The target is an AtuA-like ferredoxin-fold domain-containing protein.

Target sequence: MKIALSEIAYARSGDKGSQANIGLIAYNEKGYALLEKKLTLPLLLSYFSPLNPNQIIRYDLPNLLAFNIILKGVLKGGASECLSLDSQGKSLGQALLNLELELTEDERKEASSYKETK

Starting antibody Fv, with heavy (HC) and light (LC) chains each numbered sequentially: VH: EVQLQQSGAELARPGASVKLSCKASGYDFTYYYIQWVKQRPGQGLEWIGAIFPKNGITRYIQNFKGKATLTADKSSSTAYMQLSSLASEDSAVYYCAREEYTLTSQYIAYWGQGTSVTVSS VL: DIVMTQSPASLSMAIGEKVTIRCITSTDVENFLNWYQQKPGEPPKLLISESSKLQPGVPSRFSSSGYGTDFVFTIENMLSEDVADYYCLQYDLRQLTFGGGTKLEIK

Predicted structure:
């Protein structure tokens, strides 16, 4: 079944010069493992190809159940000069959360659970 | 196994056009750029452009705008380059190539065998 | 556009000597620079990615270093099978940029 990343993770985004920086944080270890395997650079390249980035990098932060995804060359001289979603009041983090993965019912169920705190 | 199989050698007259093909196998053709590279005899490598087959977005270096036209057929997993208004300087070997990704790097890992184009009067 | 300056354009070395090739970029490319070997009649072969990461099956006598704009490729103890053309390549999703190449020959 197709599920959006927002069902298994949340995101924060920012910028540094002409690059966008997206933190993607899984809800739990199962979601992290699924993202580690399925959220590949080819998939990210396809999803963000309309922004015409010059580089895409995924740093894995397993201790935080998180990824840092860098889109280089997408924020030229500010949001008004590129086709960035930030110029429309939306962040690239929110755009990433709309990316869809094919998961089984069990995978979706396991990855959607928040960890309980004691 | 990733393979890029290019079409056979071309012999053409000045002013003609040729269409080169690059058939991909062993991977999902629509999710990787296909790069095109020119190499004249005894000369270095020169990037022509690239196409992203999923959506048809192309990039060309300035010297090849109007000279080369890149297309892709998703149903046959084949990329094409048409060279128009052929002249002697277009005589070269032309490669198609595909990148590979790691988490932190991107590089050209797979090359076709090359197609020789000879333009003669 | 990125300009890549590769030197020397040709090099004659005796077997066992150290080969050094340099590549200088017009802009900061971090470690997004790769090295390729090309033998006559063959397509290029990737030797080194990420400025310094040796590809599987490539002998350890090959190495490279650099970050930003200045990159150095080295062959320790040249062998006859190392006779080839060598290229640096800056990989950019928007365009590829090759160095001018270095012809390596036996003295």
């Amino acid at each position: 079944m197709k599920i959006a990343l927002s069902e298994i993770a949340y995101a924060r985004s920012g910028d540094k010069g002409s690059q966008a920086n997206i933190g993607l944080i899984a809800y739990n270890e199962k979601g992290y493992a699924l993202l580690e395997k399925k959220l590949t650079l080819p998939l990210l390249l396809s999803y963000f190809s309309p922004l015409n980035p010059n580089q895409i990098i995924r740093y894995d932060l397993p201790n935080l159940l998180a990824f840092n995804i860098i889109l280089k060359g997408v924020l030229k001289g500010g949001a008004s000069e590129c086709l960035s979603l930030d110029s429309q009041g939306k962040s690239l983090g929110q755009a990433l959360l709309n990316l869809e993965l094919e998961l089984t019912e069990d995978e979706r169920k396991e990855a959607s659970s928040y960890k309980e705190t004691k | 196994e990733v393979q890029l199989q290019q079409s056979g050698a071309e012999l053409a007259r000045p002013g003609a056009s040729v269409k080169l093909s690059c058939k991909a196998s062993g991977y999902d053709f629509t999710y990787y750029y296909i790069q095109w590279v020119k190499q004249r005899p005894g000369q270095g490598l020169e990037w022509i452009g690239a196409i992203f087959p999923k959506n048809g977005i192309t990039r060309y270096i300035q010297n090849f705008k109007g000279k080369a036209t890149l297309t892709a057929d998703k149903s046959s997993s084949t990329a094409y380059m048409q060279l128009s208004s052929l002249a002697s300087e277009d005589s070269a070997v032309y490669y198609c190539a595909r990148e590979e990704y790691t988490l932190t790097s991107q590089y050209i890992a797979y090359w076709g065998q090359g197609t020789s184009v000879t333009v003669s009067s | 556009d990125i300009v890549m300056t590769q030197s020397p354009a040709s090099l004659s070395m005796a077997i066992g000597e150290k080969v050094t090739i340099r590549c200088i970029t017009s802009t900061d490319v971090e470690n997004f620079l790769n090295w390729y070997q090309q033998k006559p009649g063959e397509p290029p072969k990737l030797l080194i990615s990420e400025s310094s990461k040796l590809q599987p099956g490539v002998p350890s006598r090959f190495s490279s270093s650099g970050y930003g704009t200045d990159f150095v490729f080295t062959i320790e103890n040249m062998l006859s099978e190392d006779v080839a053309d060598y290229y640096c390549l800056q990989y950019d999703l928007r365009q590829l940029t090759f160095g001018g190449g270095t012809k390596l020959e036996i003295k």

All structures and outcomes below were computed, and none reflects a measured affinity.

## Candidate 1

HC L103N changed a CDR-H3 leucine whose backbone hydrogen-bonded to that of target R58. The predicted effect was positive, and this design became the template for further mutations. The asparagine kept that bond, packed against target L41 and R58, and hydrogen-bonded to target D60, suggesting that a hydrogen-bond donor suited this acidic spot. Elsewhere, HC K54 gained hydrogen bonds to target S46.

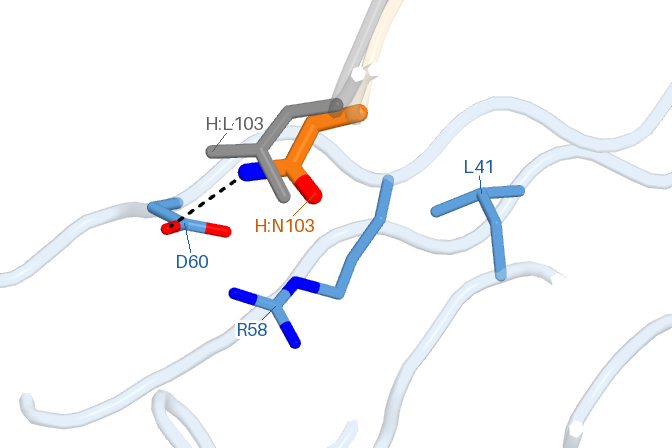
HC L103N, with the old side chain gray, the new one orange, and target L41, R58 and D60 blue. Here and below, any dashes link polar atoms that lie close in one sampled model; the text follows the consensus of the predictions, so the two can differ.

## Candidate 2

HC Y31H, Y33E, N55Q and N103D were combined. The old residues spanned target P42, S46, S49 and the strand at R58 and D60. The candidate was predicted to bind far worse. It could not be placed reliably on the target, and no single mutation could be blamed from this result.

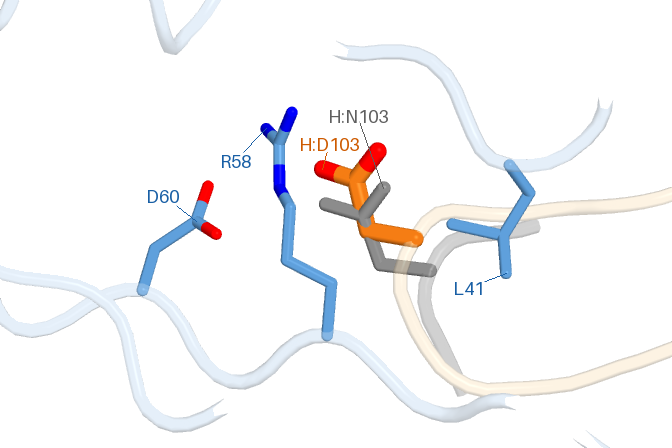
HC N103D, laid onto the template's pose, with target L41, R58 and D60.

## Candidate 3

HC I57L altered a CDR-H2 residue resting against target P50 and N52. The mutation was expected to hurt. Leucine only grazed target S49, so side-chain shape probably mattered beyond hydrophobicity.

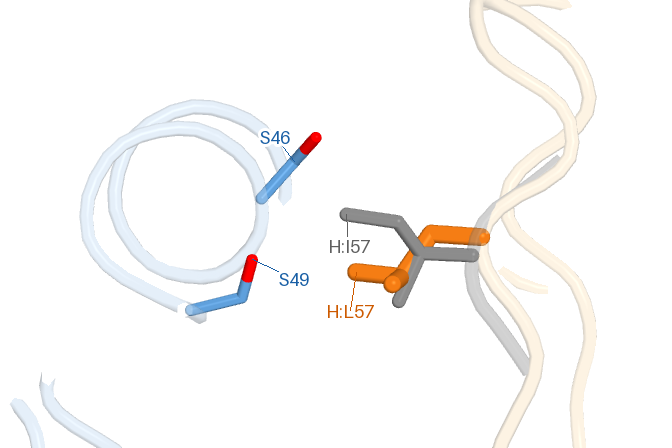
HC I57L near target S46 and S49, with the template laid onto the new pose.

## Candidate 4

HC Y33N, N55S and R59H accompanied LC R94T. HC N55 had hydrogen-bonded to target S49, and HC R59 to target N52 and the P53 backbone; the other two made marginal contact. The predicted effect was strongly negative, and no dependable binding arrangement emerged. Shortening several polar side chains together may have put their partners out of reach.

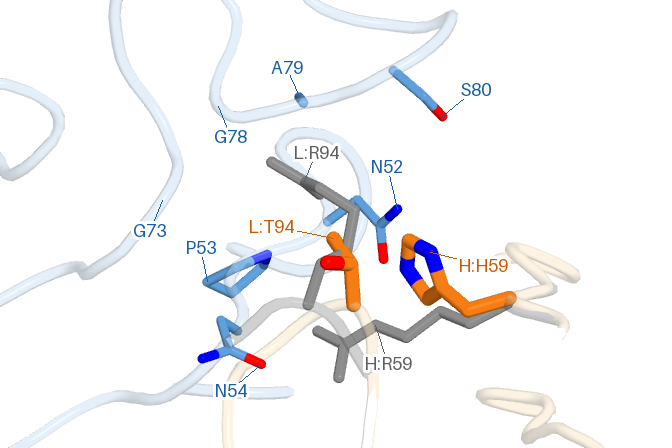
LC R94T and HC R59H, laid onto the template's pose, with target residues including N52, P53 and N54.

## Candidate 5

HC N55K replaced the hydrogen-bond partner of target S49. Predicted binding was much worse. Lysine merely brushed target S46 and Y47, and neighboring HC K54 lost its bonds to target S46. A long, charged side chain apparently fitted poorly where a compact amide had met the helix.

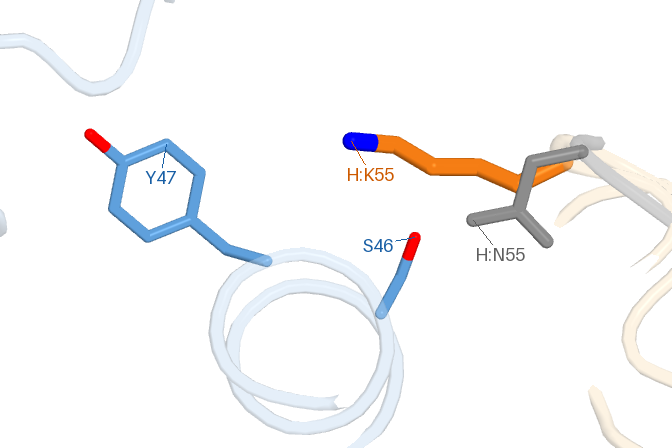
HC N55K near target S46 and Y47, with the template laid onto the new pose.

## Candidate 6

HC N103D, now alone, changed the amide that bonded to target D60. It was expected to hurt badly, and the complex could not be modelled with confidence. Aspartate resembles asparagine in shape but lacks its donor group, and it probably repelled target D60. This mutation could have sufficed to explain candidate 2.

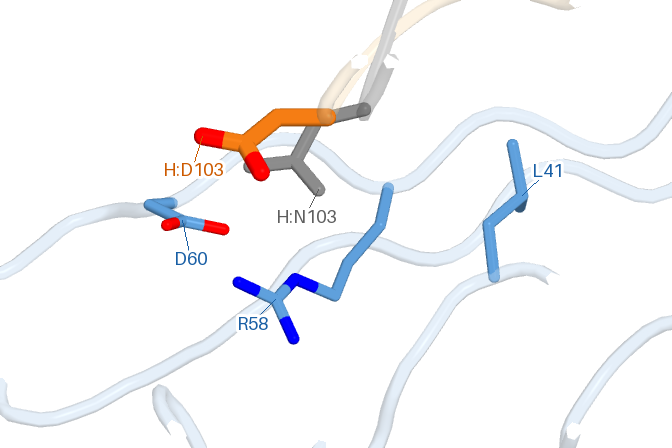
HC N103D with target L41, R58 and D60.

## Candidate 7

HC Y33F removed the hydroxyl from a CDR-H1 tyrosine that skimmed target N52 and P53. The predicted effect was negative. Phenylalanine packed against target L45, but HC K54 lost its bond to the target S46 backbone and HC I57 left target N52. Those losses may have outweighed the gain.

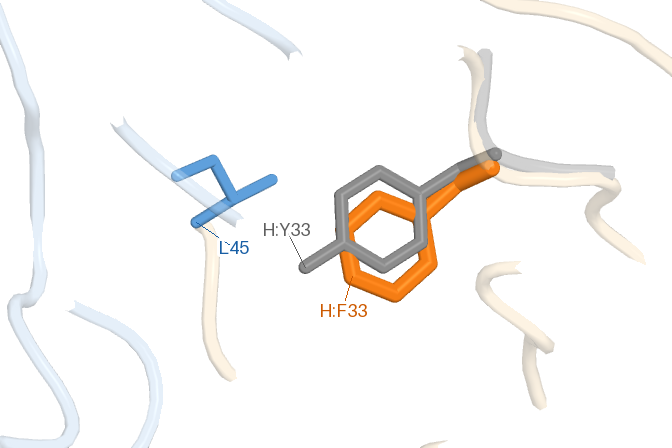
HC Y33F near target L45, with the template laid onto the new pose.

## Candidate 8

HC Y101F altered a CDR-H3 ring lying against target L41, P42 and L45. This candidate was predicted to bind worse. The antibody shifted, and the ring retained target L41 and P42 but lost L45. The hydroxyl had no identified partner, so the contacts left the shift unexplained.

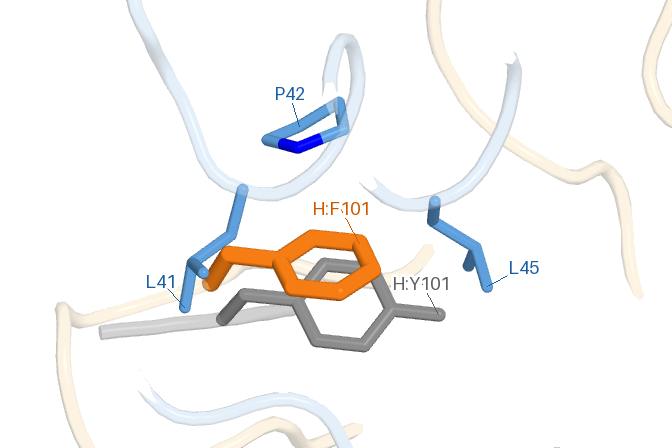
HC Y101F with target L41, P42 and L45.

## Candidate 9

HC Y32L, K54S and I57F were joined by LC E30N. The HC residues had contacted target P42, S46, P50 and N52, while LC E30 formed a salt bridge with target K72. Together, the mutations were expected to hurt greatly. HC L32 still met target P42 and HC F57 reached target S49, but the salt bridge and the hydrogen bonds from HC position 54 vanished. Either polar loss could have contributed.

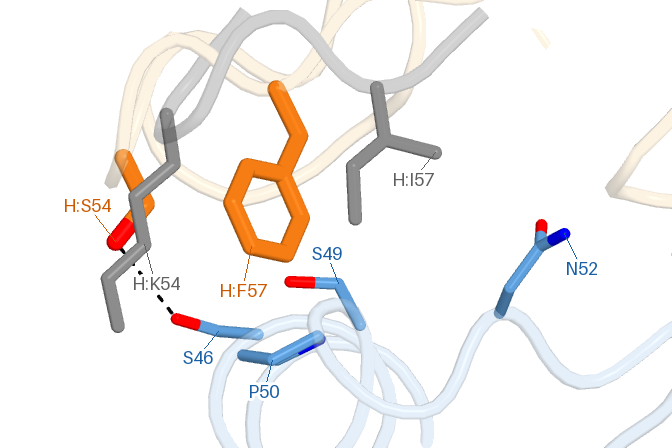
HC I57F and K54S with target S46, S49, P50 and N52.

## Candidate 10

HC T58L changed a CDR-H2 residue in faint contact with target N52. Predicted binding worsened. Leucine found no consistent partner, and nearby HC K54 and I57 lost contacts, suggesting an indirect disturbance of the loop.

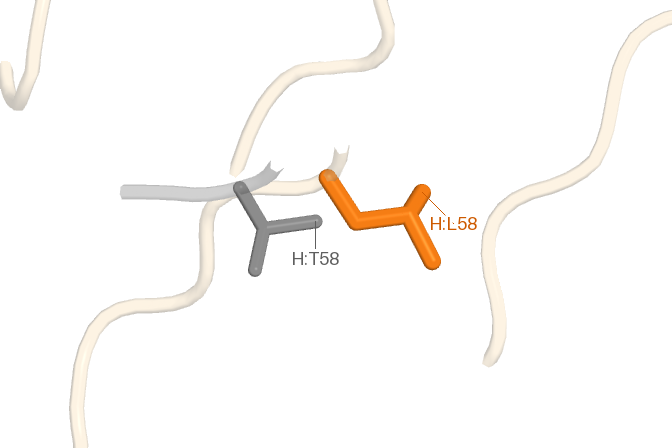
HC T58L, with no target residue close enough to draw.

## Candidate 11

HC Q106P replaced a CDR-H3 glutamine at the fringe of target N54 and Q55. Its predicted effect was negative. Proline stayed loosely beside target Q55, while LC Y91 stopped packing there. Proline's restricted backbone may have distorted the loop.

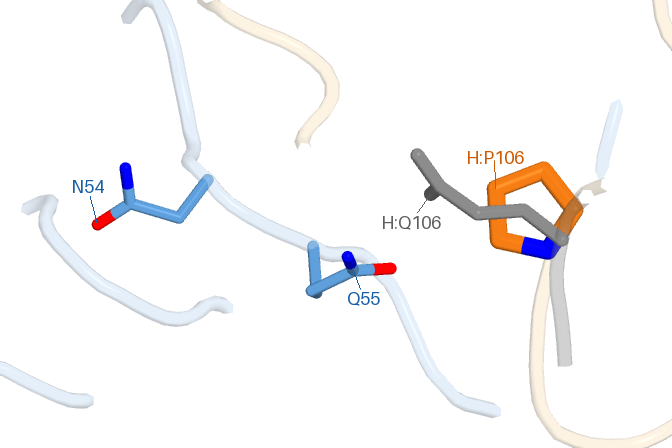
HC Q106P with target N54 and Q55.

## Candidate 12

LC F32L exchanged a CDR-L1 ring that covered target Q55, I57 and K72. The change was expected to hurt. Leucine reached only target Q55, and the antibody moved. A broad, flat ring probably spanned these strands more effectively.

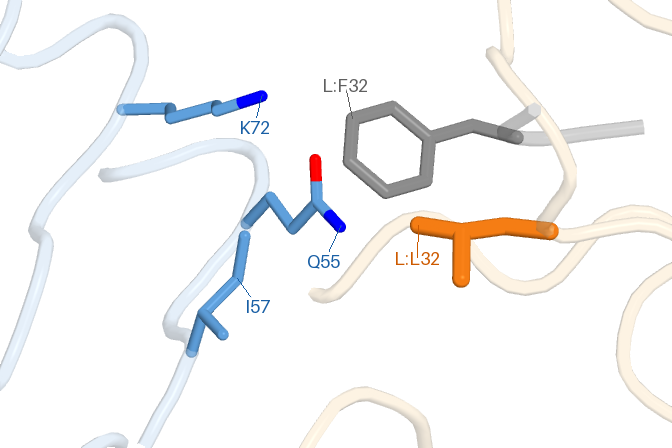
LC F32L with target Q55, I57 and K72.

## Candidate 13

HC F52Y added a hydroxyl to the CDR-H2 ring against target S46 and S49. The candidate was predicted to bind better and became the template, retaining HC L103N. Tyrosine preserved the packing and hydrogen-bonded to the target S46 backbone. The likely benefit was a new polar contact at no cost to existing ones.

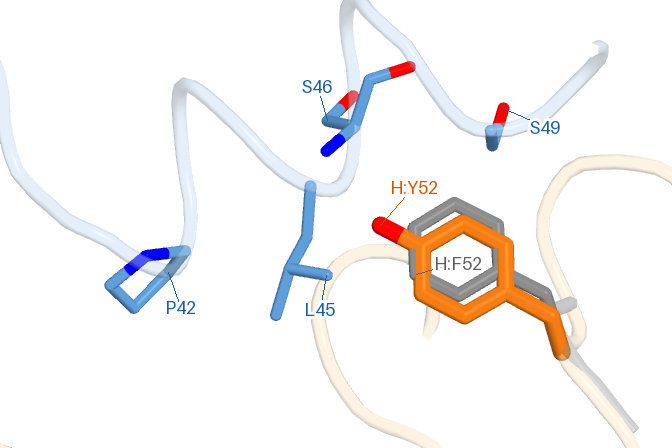
HC F52Y with target P42, L45, S46 and S49.

## Candidate 14

LC F32N put a small amide in place of the ring over target Q55, I57 and K72. The predicted effect was sharply negative. Asparagine made only glancing contact with target Q55. As with leucine, lost coverage of the strands was the probable cause.

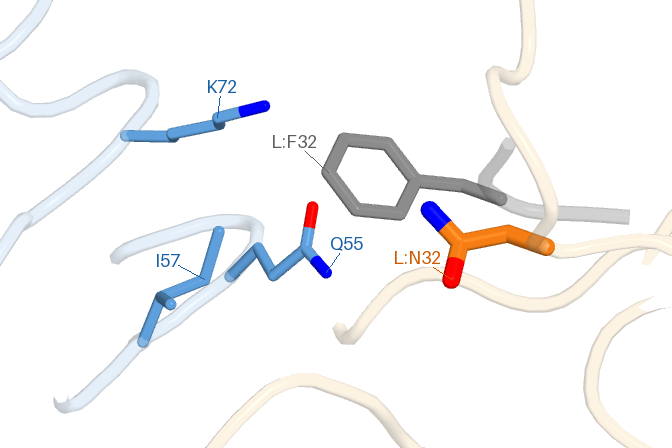
LC F32N with target Q55, I57 and K72.

## Candidate 15

HC Y31E, Y33W and I57V came with LC R94S. HC Y31 had rested on target P42 and S46, HC I57 on target N52, and LC R94 on target N54; HC Y33 had scarcely engaged. The combination was expected to help and became the template.

The antibody repositioned. HC W33 packed against target P42, L45 and S46 and hydrogen-bonded to the P42 backbone. HC V57 met target S46, LC S94 hydrogen-bonded to target N54, and HC E31 grazed target P42. HC Y52 lost its hydrogen bond but gained packing on target P42 and L43. Tryptophan's large ring and donor NH plausibly suited the helix, although no mutation's contribution was isolated.

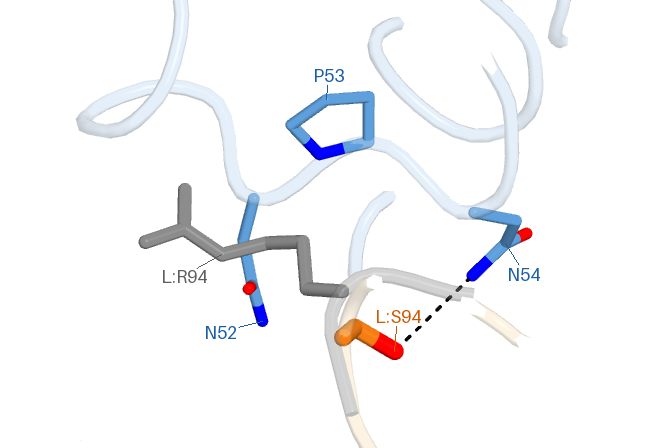
LC R94S near target N52, P53 and N54, with the previous template laid onto the new pose.

## Candidate 16

HC Y52M and Q106S were paired with LC Y91D and S94G. The HC residues had packed along target L41, P42, L43 and S46, and the LC residues had hydrogen-bonded to target Q55 and N54. The candidate was predicted to bind far worse. In a shifted pose, HC M52 met target S46 and S49, and HC S106 and the LC D91 backbone bonded to target Q55. However, LC G94 lacked serine's bond, and HC W33 lost target P42 and L45. A looser hold on the helix may have mattered, but the individual effects were inseparable.

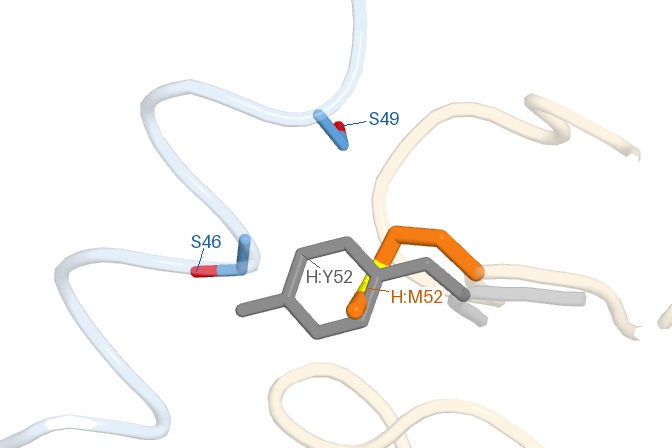
HC Y52M near target S46 and S49, with the template laid onto the new pose.

## The resulting design

Candidate 15 was best overall and was predicted to bind far better than the start, with a confidently modelled interface. It carried HC Y31E, Y33W, F52Y, I57V and L103N, plus LC R94S.

Final sequence: VH: EVQLQQSGAELARPGASVKLSCKASGYDFTEYWIQWVKQRPGQGLEWIGAIYPKNGVTRYIQNFKGKATLTADKSSSTAYMQLSSLASEDSAVYYCAREEYTNTSQYIAYWGQGTSVTVSS VL: DIVMTQSPASLSMAIGEKVTIRCITSTDVENFLNWYQQKPGEPPKLLISESSKLQPGVPSRFSSSGYGTDFVFTIENMLSEDVADYYCLQYDLSQLTFGGGTKLEIK

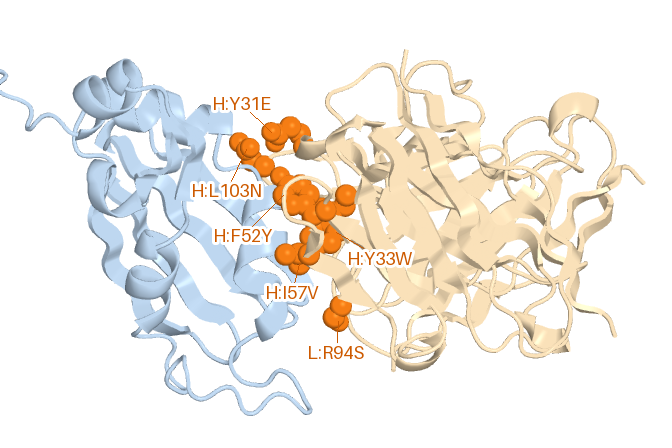
The final complex, with the target pale blue, the antibody pale orange and mutated side chains as orange spheres.

Along the target's strands, the predictions favored a neutral hydrogen-bond donor at HC 103, facing target R58 and D60, and an aromatic ring at LC 32, over target Q55. The best design also kept acidic LC E30 against target K72, with LC Y91, D92, L93 and S94 bonding to target N54 and Q55.

At the target's helix, they favored tyrosines at HC 52 and 101 and a compact amide at HC 55. Tryptophan at HC 33 and valine at HC 57 fitted there too, though, like LC S94, they were supported only in combination.

The predictions argued most strongly against an acid facing target D60, lysine at HC 55 and a small polar residue at LC 32. They also disfavored leucine at HC 57 or 58, proline at HC 106, and phenylalanine at HC 33 or 101.